# Side-chain substitutions in a minibinder for a bacterial nucleotidyl transferase domain

The target, a bacterial polymerase nucleotidyl transferase domain-containing protein: MKPSEALIANRVAIRRIVELHRAGNARIFGSVLRGEDTDASDLDILVDPTPQTTLFDIGAIRHELSKLLGVPVDVLTPNALPDTFRAAILDQAQAI

The starting design, an 87-residue minibinder: QKYSEEEVKEILKSALDYYARKGHPAVREALDVLERDGDIERAVRVLIRILEEEEEEGEEDELTEILRALLEQVEERMPDPFYLRRQ

Structure prediction before any mutation:
Amino acid sequence: MKPSEALIANRVAIRRIVELHRAGNARIFGSVLRGEDTDASDLDILVDPTPQTTLFDIGAIRHELSKLLGVPVDVLTPNALPDTFRAAILDQAQAI
Amino acid sequence: QKYSEEEVKEILKSALDYYARKGHPAVREALDVLERDGDIERAVRVLIRILEEEEEEGEEDELTEILRALLEQVEERMPDPFYLRRQ
Repeated sequence: MKPSEALIANRVAIRRIVELHRAGNARIFGSVLRGEDTDASDLDILVDPTPQTTLFDIGAIRHELSKLLGVPVDVLTPNALPDTFRAAILDQAQAI
Repeated sequence: QKYSEEEVKEILKSALDYYARKGHPAVREALDVLERDGDIERAVRVLIRILEEEEEEGEEDELTEILRALLEQVEERMPDPFYLRRQ
């Protein structure tokens, strides 16, 4: 299954998992956003942490979304994006 | 407990991978232990050693705060939290 297909089928559940782990504003970027994803692609998800969000929360989001969707998921925050690409990714990212 | 021991291991691997890639490679040793050996107890001991070394130097920086919180959650979410301390 392509990540784009898994995303479309599960938008509400994805948002809920992100919120349960004290983060918000879940967005996609990368190949799924561009319509270029394949069966080998990861689902690239950007989240906004809160002051309470821990490293464990970030790991739990990745684990639970991978399990739910059956595809590899990568979870990043704005501050984890490479400086060179941060502004462009933030501008292009699309809300789940 | 919300997570099995195997799930906590996977969550910890994901958390450490994220942190190492964010530009904080200090936790790489603990991540390697999890990836090669699947030994959560040994990985936790590596993290504790790192935290103790930072505290001995009198540094209360982002790393110590992050590691302390991470270790607390691993303990809280394990099926038997005292298991990690009795080794």

The site centres on a target helix that presents hydrophobic Leu55 and Phe56, small Gly59 and Ala60, and polar Arg62 and His63. Nearby lie the target's Thr54, a strand carrying Asp74, and the stretch from Thr77 to Ala80. The binder meets this surface mainly with helices 1 and 4.

Every structure and binding outcome here is computed, not measured. Each variant is made from, and compared with, the best design so far, called the working design.

## R77H

Q: Is the R77H variant predicted to be a stronger binder than the starting design?

A: Yes, stronger. On binder helix 4, histidine rests against the target's Phe56, as arginine did, and its compact ring may suit that aromatic neighbour better. Elsewhere, the binder's Glu7 gains a hydrogen bond to the target's His63. The working design now carries R77H.

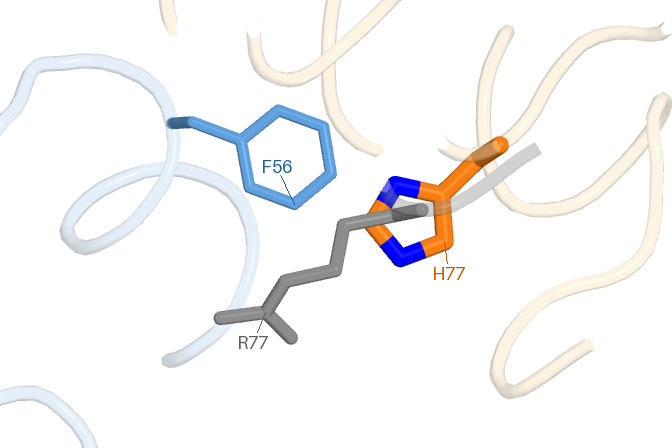
R77H beside target Phe56, with the old side chain gray, the new one orange and target residues blue. The close-ups each come from a single predicted structure, whose polar contacts are dashed; the discussion ignores those that don't recur across predictions.

## E7H+A15I

Q: Is E7H+A15I expected to bind more tightly than the working design?

A: No, far less tightly. Both substitutions lie in binder helix 1. Glu7 formed a salt bridge with the target's Lys67 and a hydrogen bond with its His63; histidine makes no lasting contact. Position 15 trades the target's Leu55 for Phe56 and Gly59 as the binder shifts. Lost charge, added bulk or both could be responsible.

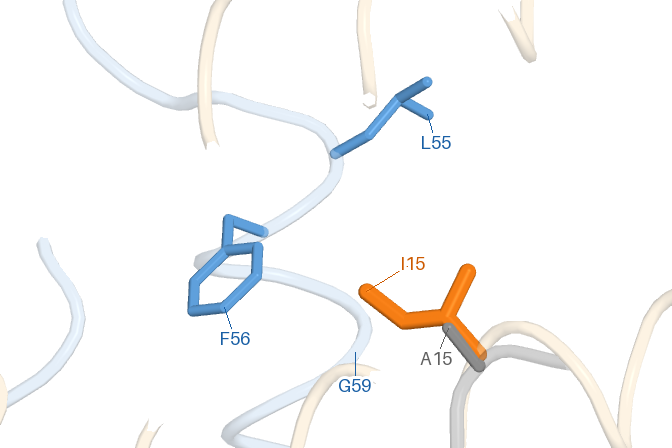
A15I with target Leu55, Phe56 and Gly59, the old binder overlaid on the new pose.

## I11H+Y18H

Q: Had the binder carried I11H+Y18H, would its predicted hold be firmer?

A: No, far less firm, with no reliable placement on the target. In binder helix 1, Ile11 covered the target's Phe56, Gly59, Ala60 and His63. The binder's Tyr18 lay against the target's Leu55, Ile58 and Ala80 and hydrogen-bonded to its Thr77. Histidine is more polar than either and plausibly fits these patches poorly, though the two effects cannot be separated.

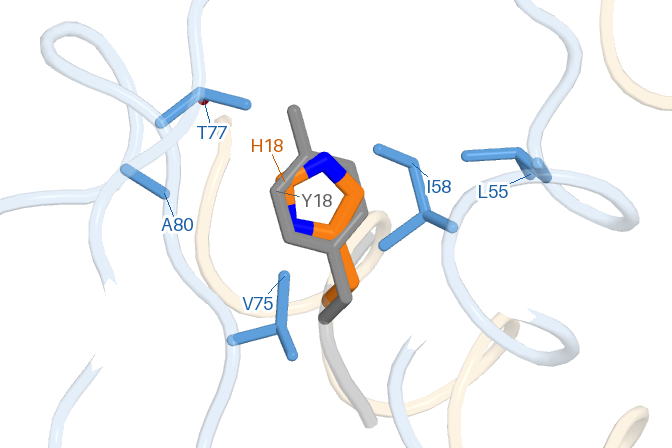
Y18H overlaid on the earlier pose, near target Leu55, Ile58, Thr77 and Ala80.

## I11N+K22L

Q: What is the computed verdict on I11N+K22L?

A: Unfavourable, with much weaker binding and no dependable pose. Asparagine puts a polar amide where the binder's Ile11 made hydrophobic contact. Further along helix 1, leucine replaces a lysine that touched the target's Asn79 and Ala80. Shielding that amide from water may be costly, but leucine could contribute too.

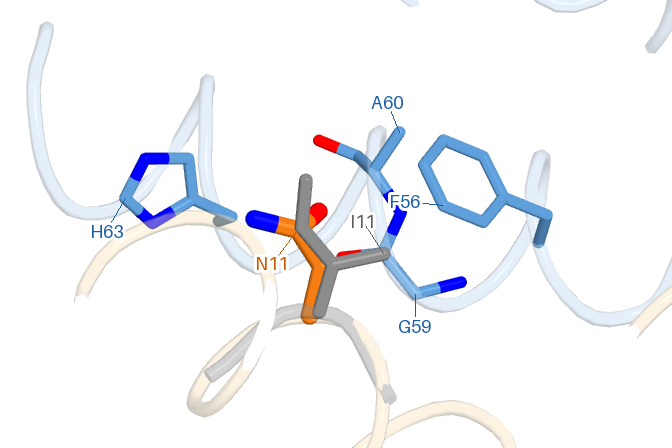
I11N overlaid on the earlier pose, with target Phe56, Gly59, Ala60 and His63.

## A15L+Q73V

Q: Is A15L+Q73V a predicted improvement over the working design?

A: No, it is a large step backward, and the binder's position becomes uncertain. Leucine may crowd the target's Leu55, which alanine touched. On binder helix 4, Gln73 lay against the target's Phe56 and hydrogen-bonded to its Thr54, a bond valine's side chain cannot make.

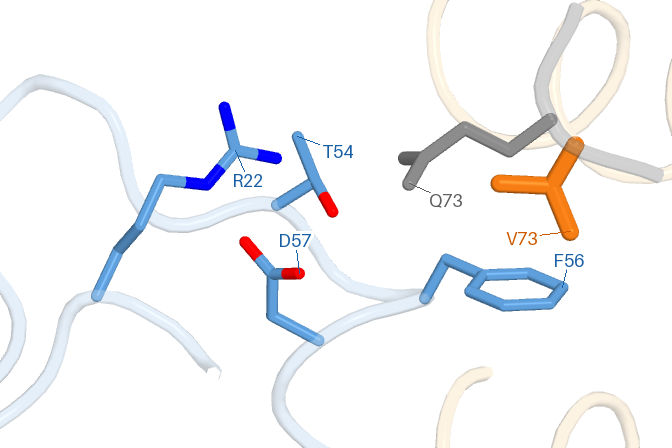
Q73V overlaid on the earlier pose, near target Arg22, Thr54, Phe56 and Asp57.

## Y19F+K22H

Q: Would ordering Y19F+K22H give me a better binder, going by the predictions?

A: No, a worse one. In binder helix 1, Phe19 keeps tyrosine's contact with the target's Leu55. The binder's His22 gives up lysine's contact with the target's Asn79 but hydrogen-bonds to the backbone of its Ala80. Meanwhile, the binder's Tyr18 stops nestling against the target's Thr77, which may outweigh the new bond.

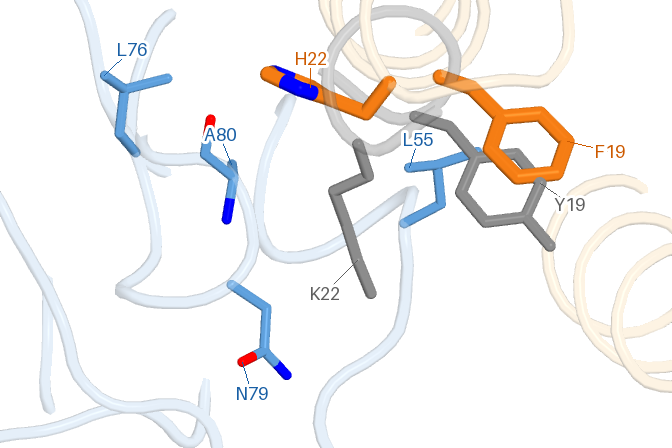
Y19F+K22H with target Leu55, Leu76, Asn79 and Ala80.

## I11K+R21A

Q: Is the I11K+R21A variant modelled as a stronger binder?

A: No, far weaker, and it finds no convincing pose. Lysine brings charge into the snug site of the binder's Ile11. Also in helix 1, losing Arg21 removes a possible repulsion from the target's Arg62, but sacrifices a salt bridge to its Asp74. Either substitution could do harm.

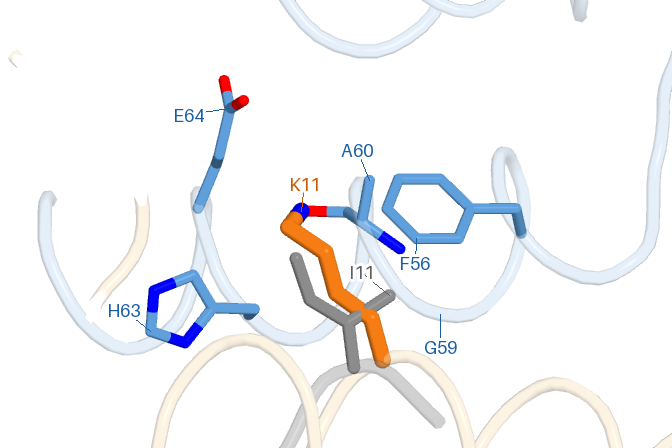
I11K overlaid on the earlier pose, near target Phe56, Gly59, Ala60, His63 and Glu64.

## I11F+I66M

Q: Is I11F+I66M predicted to bind more tightly?

A: No, far less tightly, without a trustworthy pose. Both substitutions remain hydrophobic, so shape may be at issue. Phenylalanine could be too large over the target's Gly59 and Ala60, while flexible methionine replaces a helix 4 isoleucine that touched the target's Leu55.

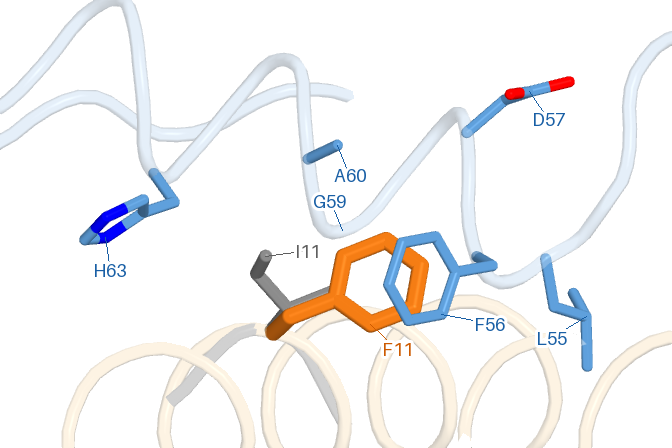
I11F overlaid on the earlier pose, near target Leu55, Phe56, Gly59, Ala60 and His63.

## A15P+V74I

Q: With A15P+V74I, would the modelled binder hold on more firmly?

A: No, much less firmly. Binder position 15 still touches the target's Leu55, and position 74, in helix 4, still touches its Phe56. However, the binder's Ser14 leaves the target's Gly59 and Arg62, and the binder's Asp17 loses its salt bridge to that arginine. Proline may distort helix 1, though V74I is not tested separately.

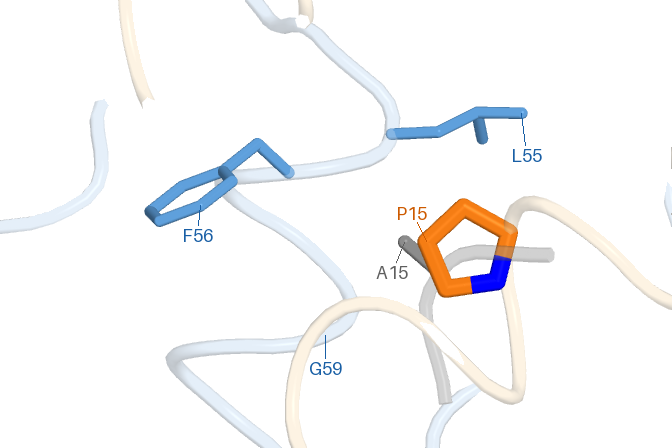
A15P with target Leu55, Phe56 and Gly59.

## Y19A

Q: What verdict do the predictions give on Y19A?

A: Unfavourable, with weaker binding. Alanine still reaches the target's Leu55, but offers less surface. As with Y19F+K22H, the binder's Tyr18 loses its close fit against the target's Thr77. This suggests that the whole tyrosine at position 19, perhaps including its hydroxyl, helps position its neighbour.

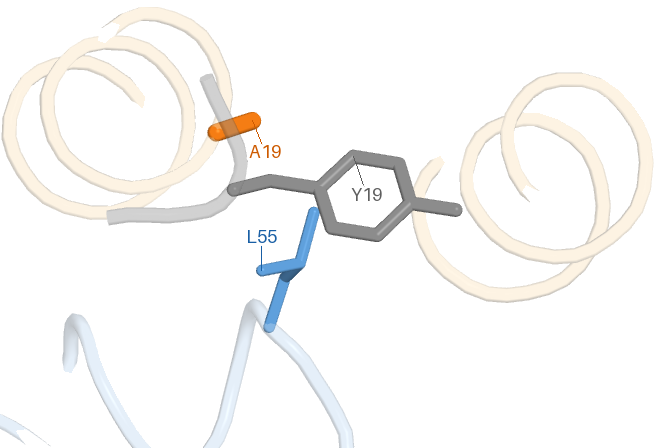
Y19A beside target Leu55.

## A15S+A69R

Q: Is A15S+A69R an improvement in predicted binding?

A: Yes, an improvement. The binder's Ser15 preserves alanine's contact with the target's Leu55 and adds a hydrogen bond to that residue's backbone. On binder helix 4, Ala69 had no stable contact, whereas arginine reaches the target's Thr54, despite approaching its similarly charged Arg22. The binder's Leu70 now touches Leu55 too. Either substitution may supply the gain, and both join the working design.

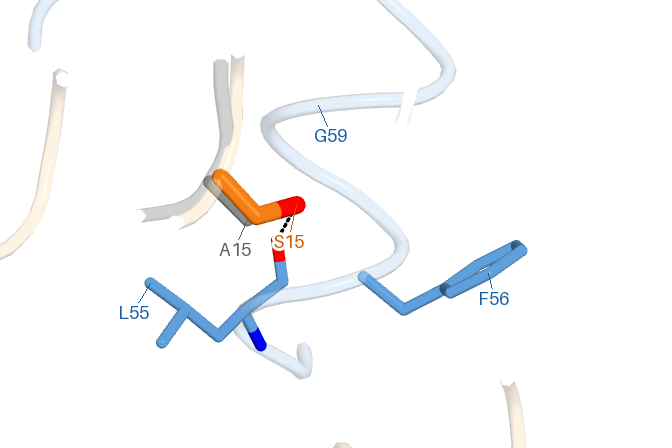
A15S with target Leu55, Phe56 and Gly59.

## S14F

Q: Should I expect a better binder if I order S14F?

A: No, a far worse one is predicted. On helix 1, phenylalanine touches the target's Gly59 and Arg62, as serine did. But the binder's Asp17 loses its salt bridge to Arg62, and its Tyr18 and Leu70 lose their close fits with the target's Thr77 and Leu55, respectively. The ring probably wedges the surfaces apart.

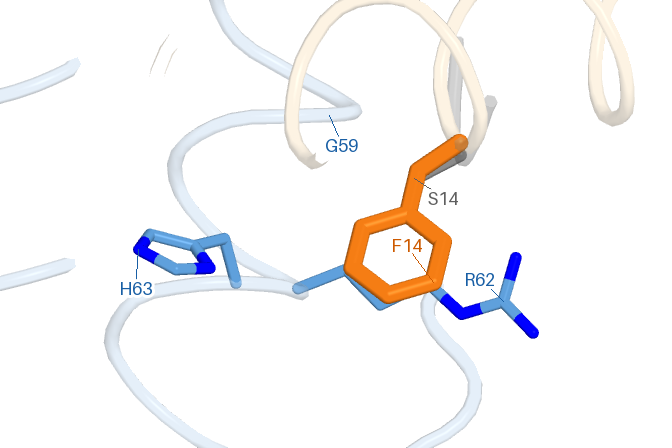
S14F with target Gly59, Arg62 and His63.

## Q73E

Q: Is the Q73E variant computed to be a stronger binder?

A: No, about equivalent. Glutamate keeps glutamine's hydrogen bond to the target's Thr54 and its contact with Phe56. The new charge forms a salt bridge with the target's Arg22 but also sits near its Asp57, so attraction and repulsion may cancel. The working design keeps Gln73.

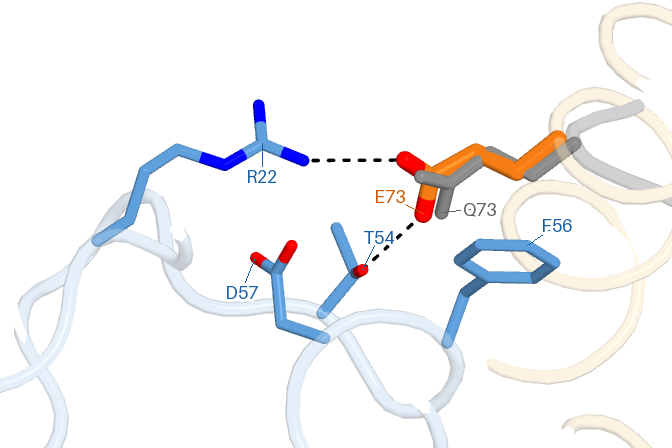
Q73E with target Arg22, Thr54, Phe56 and Asp57.

## I11M

Q: Is I11M expected to bind more tightly?

A: No, far less tightly, with no credible docking arrangement. Here the binder's Ile11 changes alone, and even a hydrophobic replacement of similar size cannot stand in for it. The target surface around Gly59 and Ala60 seems to favour isoleucine's compact, branched shape, consistent with the histidine, asparagine, lysine and phenylalanine variants.

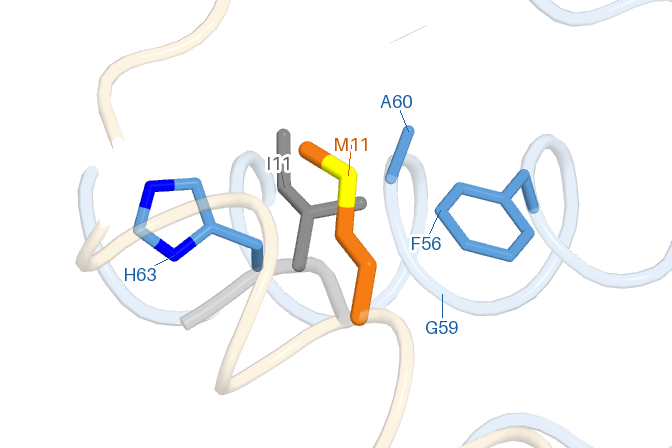
I11M overlaid on the earlier pose, with target Phe56, Gly59, Ala60 and His63.

## H77W

Q: Had the binder carried H77W, would its computed grip be firmer?

A: No, less firm. Tryptophan meets the target's Phe56, as histidine does, but the binder's Arg69 loses contact with the target's Thr54. The larger ring may nudge helix 4, although the contacts do not establish this.

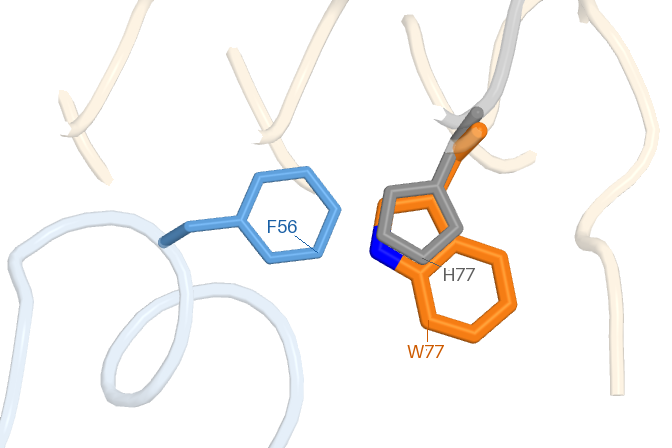
H77W beside target Phe56.

## E56R

Q: What is the predicted verdict on E56R?

A: Neutral, with binding essentially unchanged. Binder position 56 lies in helix 3, and neither glutamate nor arginine there makes lasting contact with the target, which probably explains why reversing the charge matters little. The working design keeps Glu56.

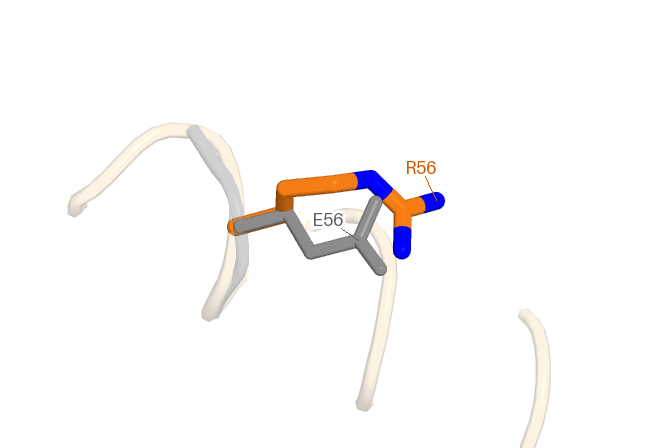
E56R, with no target residue close enough to be drawn.

## The resulting design

The best design overall carries A15S+A69R+R77H. It has a confidently modelled interface and is predicted to bind better than the starting design.

Its sequence: QKYSEEEVKEILKSSLDYYARKGHPAVREALDVLERDGDIERAVRVLIRILEEEEEEGEEDELTEILRRLLEQVEEHMPDPFYLRRQ

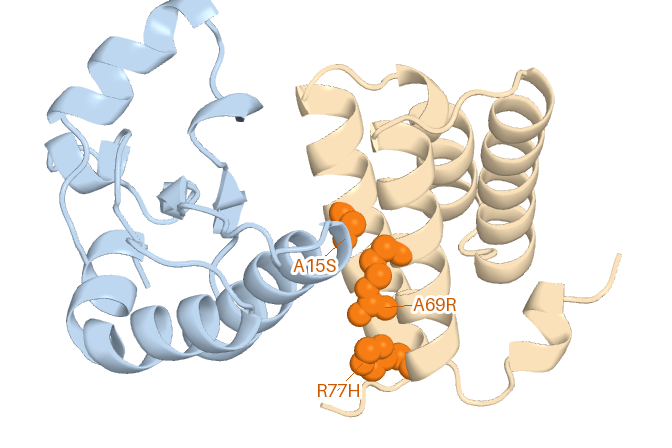
The final complex, with the target pale blue, the binder pale orange and side chains that differ from the start as orange spheres.

## What this target wants from a binder

Along binder helix 1, the predictions favour a close fit to the target helix: isoleucine at 11, a small residue at 14 and tyrosine at 19. Position 15 appears to need a small side chain, with serine able to bond to the backbone of the target's Leu55. The favoured design also keeps Tyr18 reaching the target's Thr77, while its Glu7, Asp17 and Arg21 pair with the target's Lys67, Arg62 and Asp74, respectively.

On helix 4, it sets hydrophobic Ile66, Leu70 and Val74 against the target's Leu55 and Phe56, with Arg69 beside the target's Thr54. The predictions accept glutamine or glutamate at 73, both hydrogen-bonding to Thr54, and prefer histidine at 77 to arginine or tryptophan.

They argue against replacing the binder's Ile11, adding bulk at 14 or trimming Tyr19. On the less direct evidence of paired substitutions, they also discourage large side chains or proline at 15, and giving up the binder's Glu7, Tyr18 or Arg21.